# Fitting a nanobody to a roadblock/LC7 domain

How can a binder grip a surface that mixes oily side chains with polar backbone? Nonpolar groups need close-fitting partners, while backbone groups cut off from water need hydrogen bonds. The site here, formed by helices, a strand and loops, belongs to a roadblock/LC7 domain-containing protein from Hydrogenophaga.

Target sequence: MNPSDLFSAAFLRQAAQELQAMIDAAVGIRSAVLATVDGFAVASAQTDGSDSARMAALASSIASIGSVATQEAGLGRCASVTLNTDQGFAVVRQLRRDGHDLVMIGISDGQALLAQVMYQANQFARRLESA

Starting nanobody (VHH): QVQLQESGGGSVQPGGSLTLSCAASGYIDDVLWSGWFRQAPGKENEGVAAIFPAGDYTTYADSVKGRFTISRDNAKDTVYLRMNSLKPEDTAIYYCASNGFPPGSRVSTIYWGQGTQVTVSS

All structures are modelled, and every verdict on binding is a prediction drawn from the modelled interface, not a measurement. Numbering runs sequentially along each chain, rather than by an antibody scheme. Substitutions are always in the binder, mostly in its binding loops (CDRs). Each mutant is made from and compared with the baseline, the best design so far.

## Mutant 1

What do N99V, F101L and V107E do together in CDR3?

Result: The predicted effect is strongly negative, and the baseline stays. No reliable pose emerges. Originally, binder Asn99 hydrogen-bonds to the backbone of target Val42, Phe101 rests on target Ser44 and Gln46, and Val107 meets target Ala16, Gln20 and Ala45. Burying glutamate beside those alanines could be costly, but no substitution is isolated.

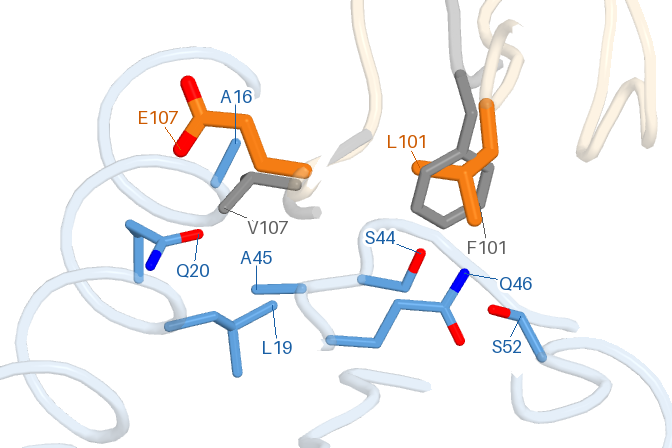
V107E and F101L near target Ala16, Gln20, Ser44 and Gln46, with old side chains gray, new ones orange and target residues blue. The close-ups each come from a single predicted structure, whose polar contacts are dashed; the text follows the consensus of the predictions, so the two can differ.

## Mutant 2

How does L32F in CDR1 fare with Y57F in CDR2 and N99R in CDR3?

Result: The combination is computed to be highly unfavorable and is dropped. Its placement is uncertain. In the baseline, binder Leu32 lies against target Ala41 and Ala43, and Tyr57 against target Phe40. Phenylalanine at 32 or arginine at 99 might crowd the target's strand.

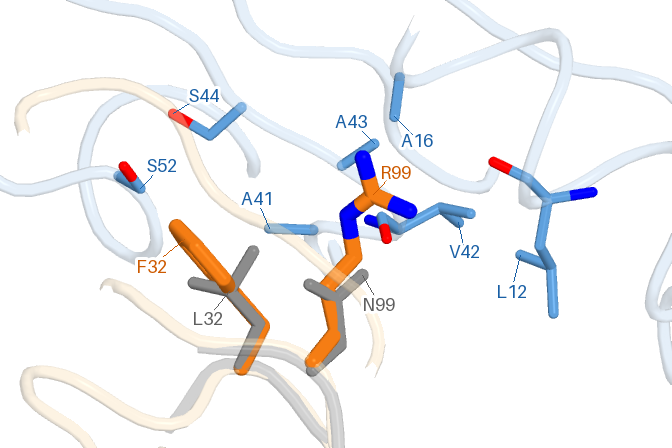
N99R and L32F overlaid on the baseline pose, near target Ala41, Val42 and Ala43.

## Mutant 3

What follows from L32V, F52L and F101I?

Result: A large negative effect is predicted, so none is kept. The model cannot settle on a pose. All the new side chains are smaller, and losing binder Phe52 removes a CDR2 ring that touches target Met1 and Phe40. Together they may leave gaps.

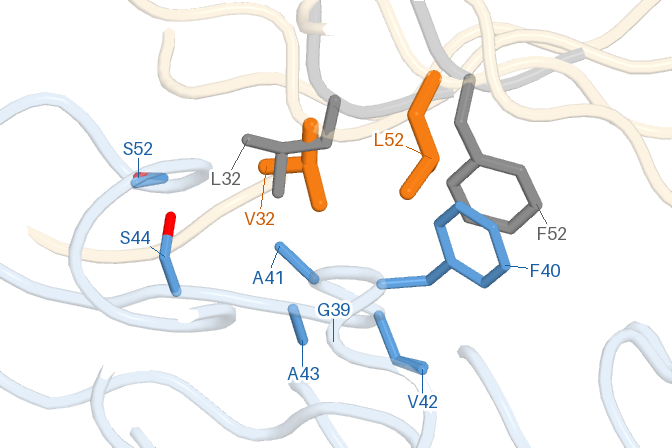
L32V and F52L near target Phe40, Ala41 and Ala43.

## Mutant 4

What happens with F52M, R106W and V107L?

Result: This set is computed to be very unfavorable and is discarded. No dependable complex is modelled. In the baseline, binder Arg106 forms a salt bridge with target Asp24, pairs backbones with target Gln46 and touches Thr47. Tryptophan removes that charge and leucine adds bulk next door, but their effects cannot be separated from F52M.

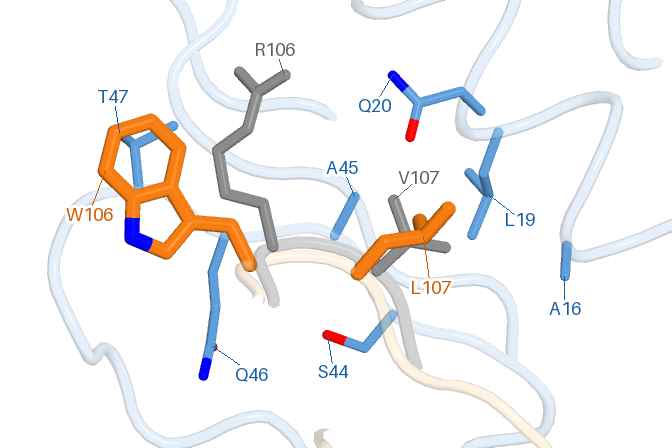
R106W and V107L near target Ala16, Gln20, Gln46 and Thr47.

## Mutant 5

How do A50V, R106Q and S108I fare?

Result: The predicted effect is sharply negative, leaving the baseline unchanged. The pose is unresolved. Binder Ala50 has no steady target contact, whereas Ser108 bonds to the backbone of target Ser44, apparently through both backbone and hydroxyl. Isoleucine lacks that hydroxyl, one possible cause.

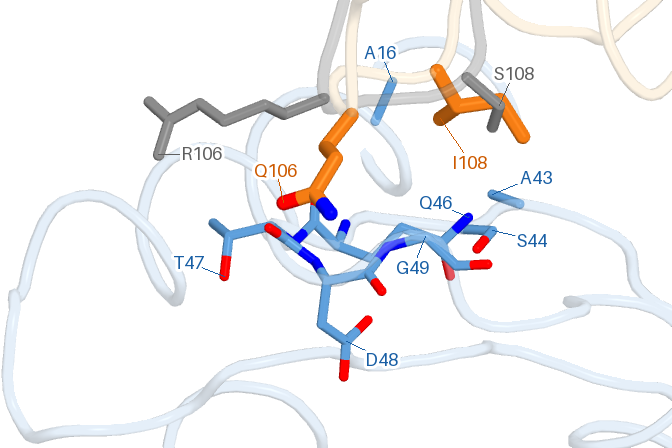
R106Q and S108I overlaid on the baseline pose, near target Ser44, Gln46 and Thr47.

## Mutant 6

What does G55N do in CDR2?

Result: It is computed to be favorable and enters the baseline. Binder Gly55 makes no lasting contact, but asparagine reaches target Phe40, plausibly covering more of its ring. The salt bridge from binder Arg106 to target Asp24 disappears, suggesting that it is dispensable.

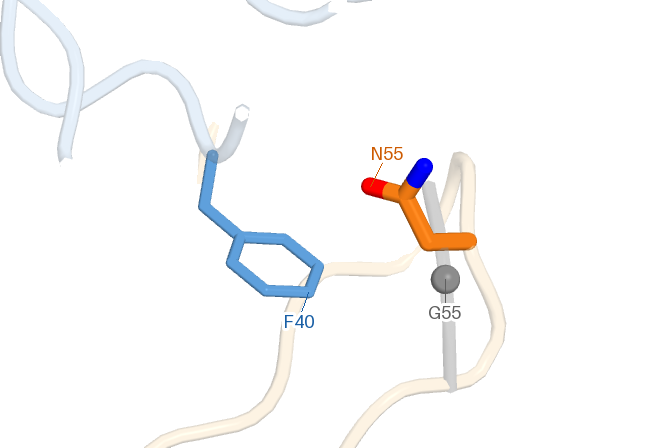
G55N beside target Phe40.

## Mutant 7

What does L32I do on its own?

Result: The predicted effect is strongly negative, so leucine stays. Isoleucine keeps contact with target Ala41 but trades Ala43 for Ser52. Elsewhere, binder Asn55, Thr59 and Arg106 lose target Phe40, Met1 and Thr47, respectively. These isomers differ in where they branch, so shape probably matters beyond hydrophobicity.

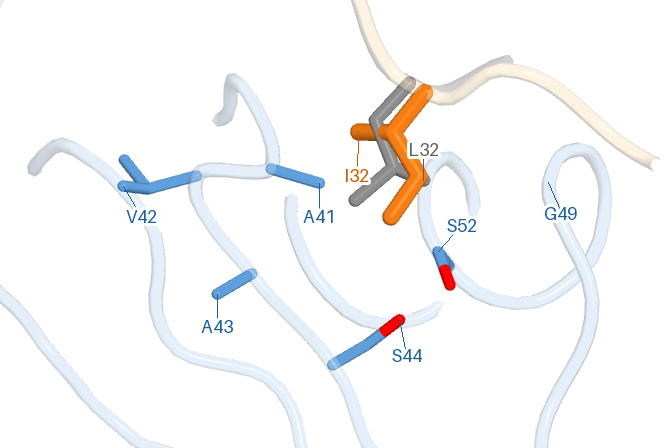
L32I near target Ala41, Ala43 and Ser52.

## Mutant 8

What comes of combining F52W, N99V and P102S?

Result: The predicted effect is positive, and all three are carried forward. Binder Trp52 retains target Met1 and Phe40 and adds a hydrogen bond to the Ala41 backbone, something a phenyl ring cannot donate. Val99 gives up its predecessor's bond to target Val42 and only grazes it, while CDR3 position 102 still has no steady contact.

Binder Asp30 and Val107 gain target Asp48 and Leu19, while Leu32 and Arg106 lose target Ala41 and Thr47. Tryptophan is a plausible contributor, though it is not tested alone.

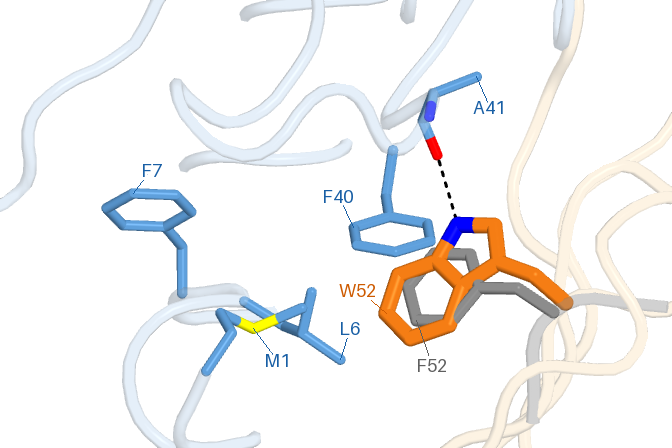
F52W near target Met1, Phe7, Phe40 and Ala41.

## Mutant 9

How does L32Y fare with F101I?

Result: The pair is computed to be highly unfavorable and is set aside. Binder Tyr32 spreads beyond target Ala43, hydrogen-bonding to Ser44 and Ser52. Ile101 meets target Asp48, whereas Phe101 brushes Ser44 and Thr47. However, binder Trp33 loses its contact and hydrogen bond with target Val42, and Val107 loses target Leu19. The new contacts seem to displace more valuable ones.

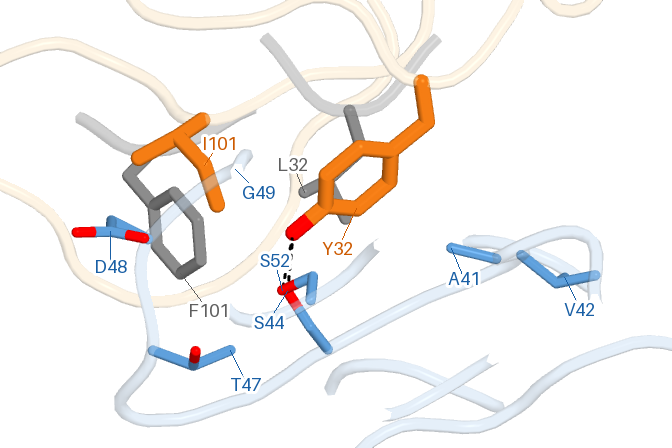
L32Y and F101I near target Val42, Ser44, Asp48 and Ser52.

## Mutant 10

What does Y57L do in CDR2?

Result: A negative effect is predicted, and tyrosine is retained. Leucine still touches target Phe40, but binder Asn55 no longer does. Binder Leu32 gains target Ala41 and Ser52, evidently without compensating. A flat ring may suit Phe40 better than a branched chain.

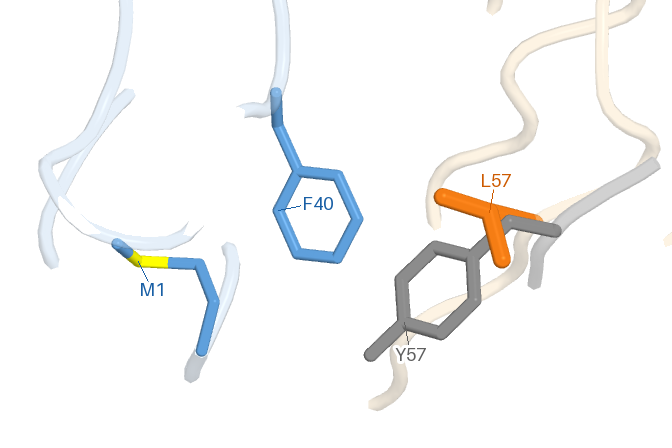
Y57L near target Met1 and Phe40.

## Mutant 11

How does W33M affect the design?

Result: This CDR1 substitution is computed to be unfavorable and is not kept. Methionine preserves contact with target Leu12 and Val42 and reaches Phe7, but lacks tryptophan's ring NH and loses the bond to the Val42 backbone. The pose shifts, with binder Thr59 losing target Met1 and Pro3, and Val107 losing target Leu19. Trp33 probably helps position the whole binder.

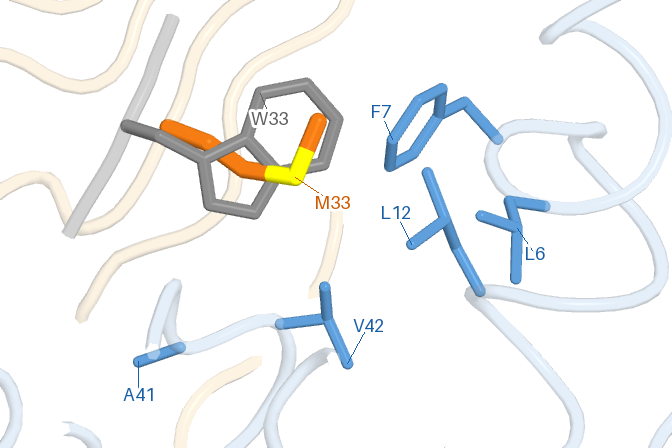
W33M near target Phe7, Leu12 and Val42.

## Mutant 12

What do L32D and S108G do together?

Result: Their predicted effect is severely negative, so the baseline holds. No trustworthy pose is found. Aspartate puts charge where binder Leu32 meets nonpolar target Ala43. Glycine removes a hydroxyl beside target Ser44 and may loosen CDR3. Either could contribute.

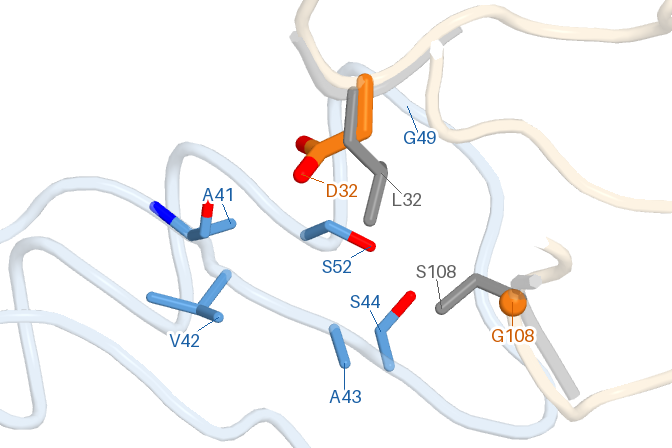
L32D and S108G overlaid on the baseline pose, near target Ala43 and Ser44.

## Mutant 13

What follows from A54V, Y57T and V99I?

Result: The trio is computed to be unfavorable and is dropped. Binder Val54 firms up a marginal contact with target Ala53, while Ile99, like valine, only skims target Val42. Thr57 still meets target Phe40, but Asn55 loses it, and binder Asp30 lies close to the like-charged target Asp48. Poorer ring coverage and repulsion are both possible causes.

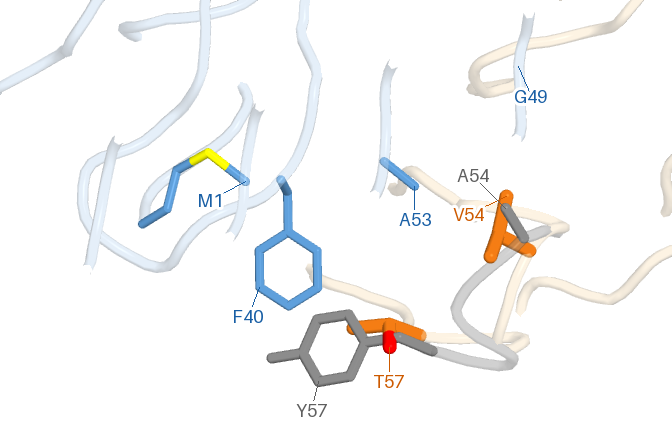
A54V and Y57T near target Phe40 and Ala53.

## Mutant 14

What does Y57F do on its own?

Result: The predicted effect is essentially neutral, and the baseline keeps tyrosine. Phenylalanine maintains the contact with target Phe40. Set beside Y57L, this suggests that the ring matters and the hydroxyl contributes little.

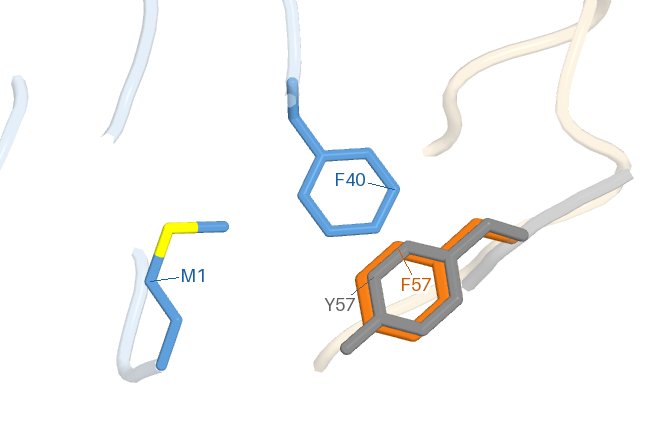
Y57F near target Met1 and Phe40.

## Mutant 15

How do A50N, Y57S and F101S fare?

Result: They are computed to be very unfavorable, and none is adopted. The binder cannot be placed reliably. The serines remove rings facing target Phe40 and Ser44, while asparagine adds polarity where binder Ala50 lightly touches target Pro3 and Leu6. Lost nonpolar surface may explain the outcome.

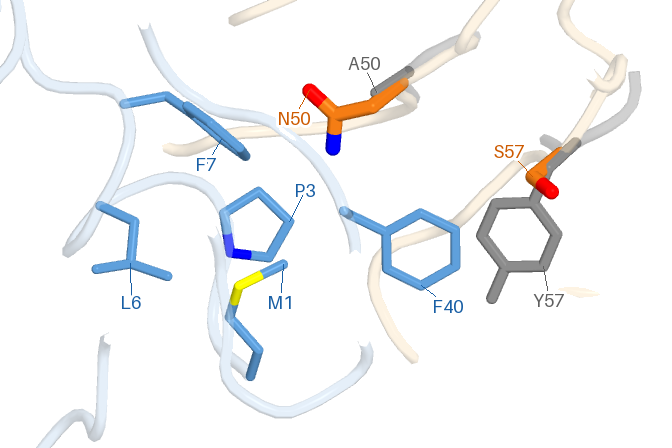
A50N and Y57S near target Pro3, Leu6 and Phe40.

## Mutant 16

What do R106T and I110T do in CDR3?

Result: A positive effect is predicted, and both join the baseline. Binder Thr106 keeps the backbone pairing with target Gln46, loses arginine's additional hydrogen bond there and gains Thr47. Thr110 touches target Leu12, as isoleucine does. Binder Phe101 regains target Gln46, while Asp30 leaves target Asp48. Shorter side chains may let the loop sit closer, but neither substitution can be credited alone.

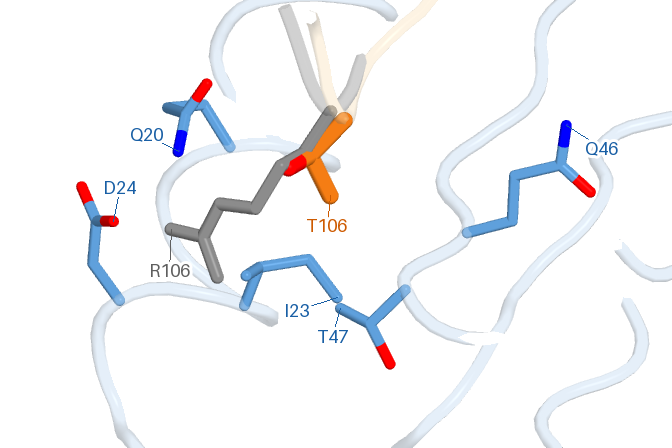
R106T near target Asp24, Gln46 and Thr47.

## What this target wants from a binder

The best design overall is mutant 16, carrying F52W, G55N, N99V, P102S, R106T and I110T. Its modelled interface is confident, and its predicted binding is far better than that of the starting nanobody.

Final sequence: QVQLQESGGGSVQPGGSLTLSCAASGYIDDVLWSGWFRQAPGKENEGVAAIWPANDYTTYADSVKGRFTISRDNAKDTVYLRMNSLKPEDTAIYYCASVGFSPGSTVSTTYWGQGTQVTVSS

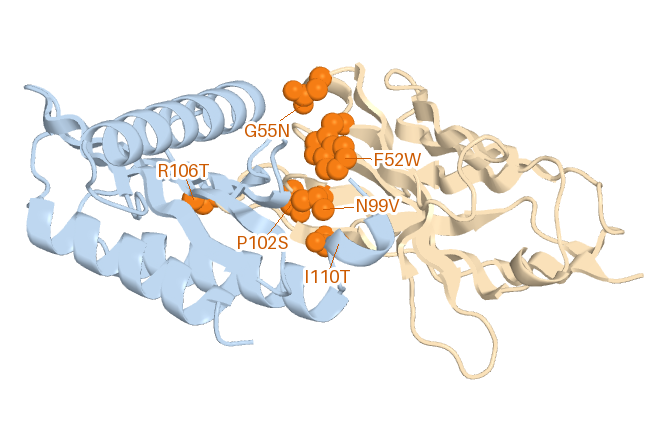
The final complex, with the target pale blue, the binder pale orange and side chains that differ from the start as orange spheres.

The predictions favor aromatic rings around target Phe40, supplied by binder Trp52 and either tyrosine or phenylalanine at 57, with Asn55 alongside. They also favor hydrogen bonds to the target's backbone: Trp52 to Ala41, Trp33 to Val42, Ser108 to Ser44 and Thr106 to Gln46. Position 106 appears to need no positive charge.

Close nonpolar contacts complete the modelled interface. Binder Leu32 fits against target Ala43, Val107 against the helix bearing Ala16 and Leu19, and Thr110 against Leu12. Binder Phe101 covers target Ser44 and Gln46, while framework Trp112 meets target Ala9.

The predictions argue against reshaping Leu32, swapping Trp33 for methionine or removing the ring at 57. Replacing Phe101, Val107 or Ser108 also looks risky, although that evidence comes only from combined substitutions.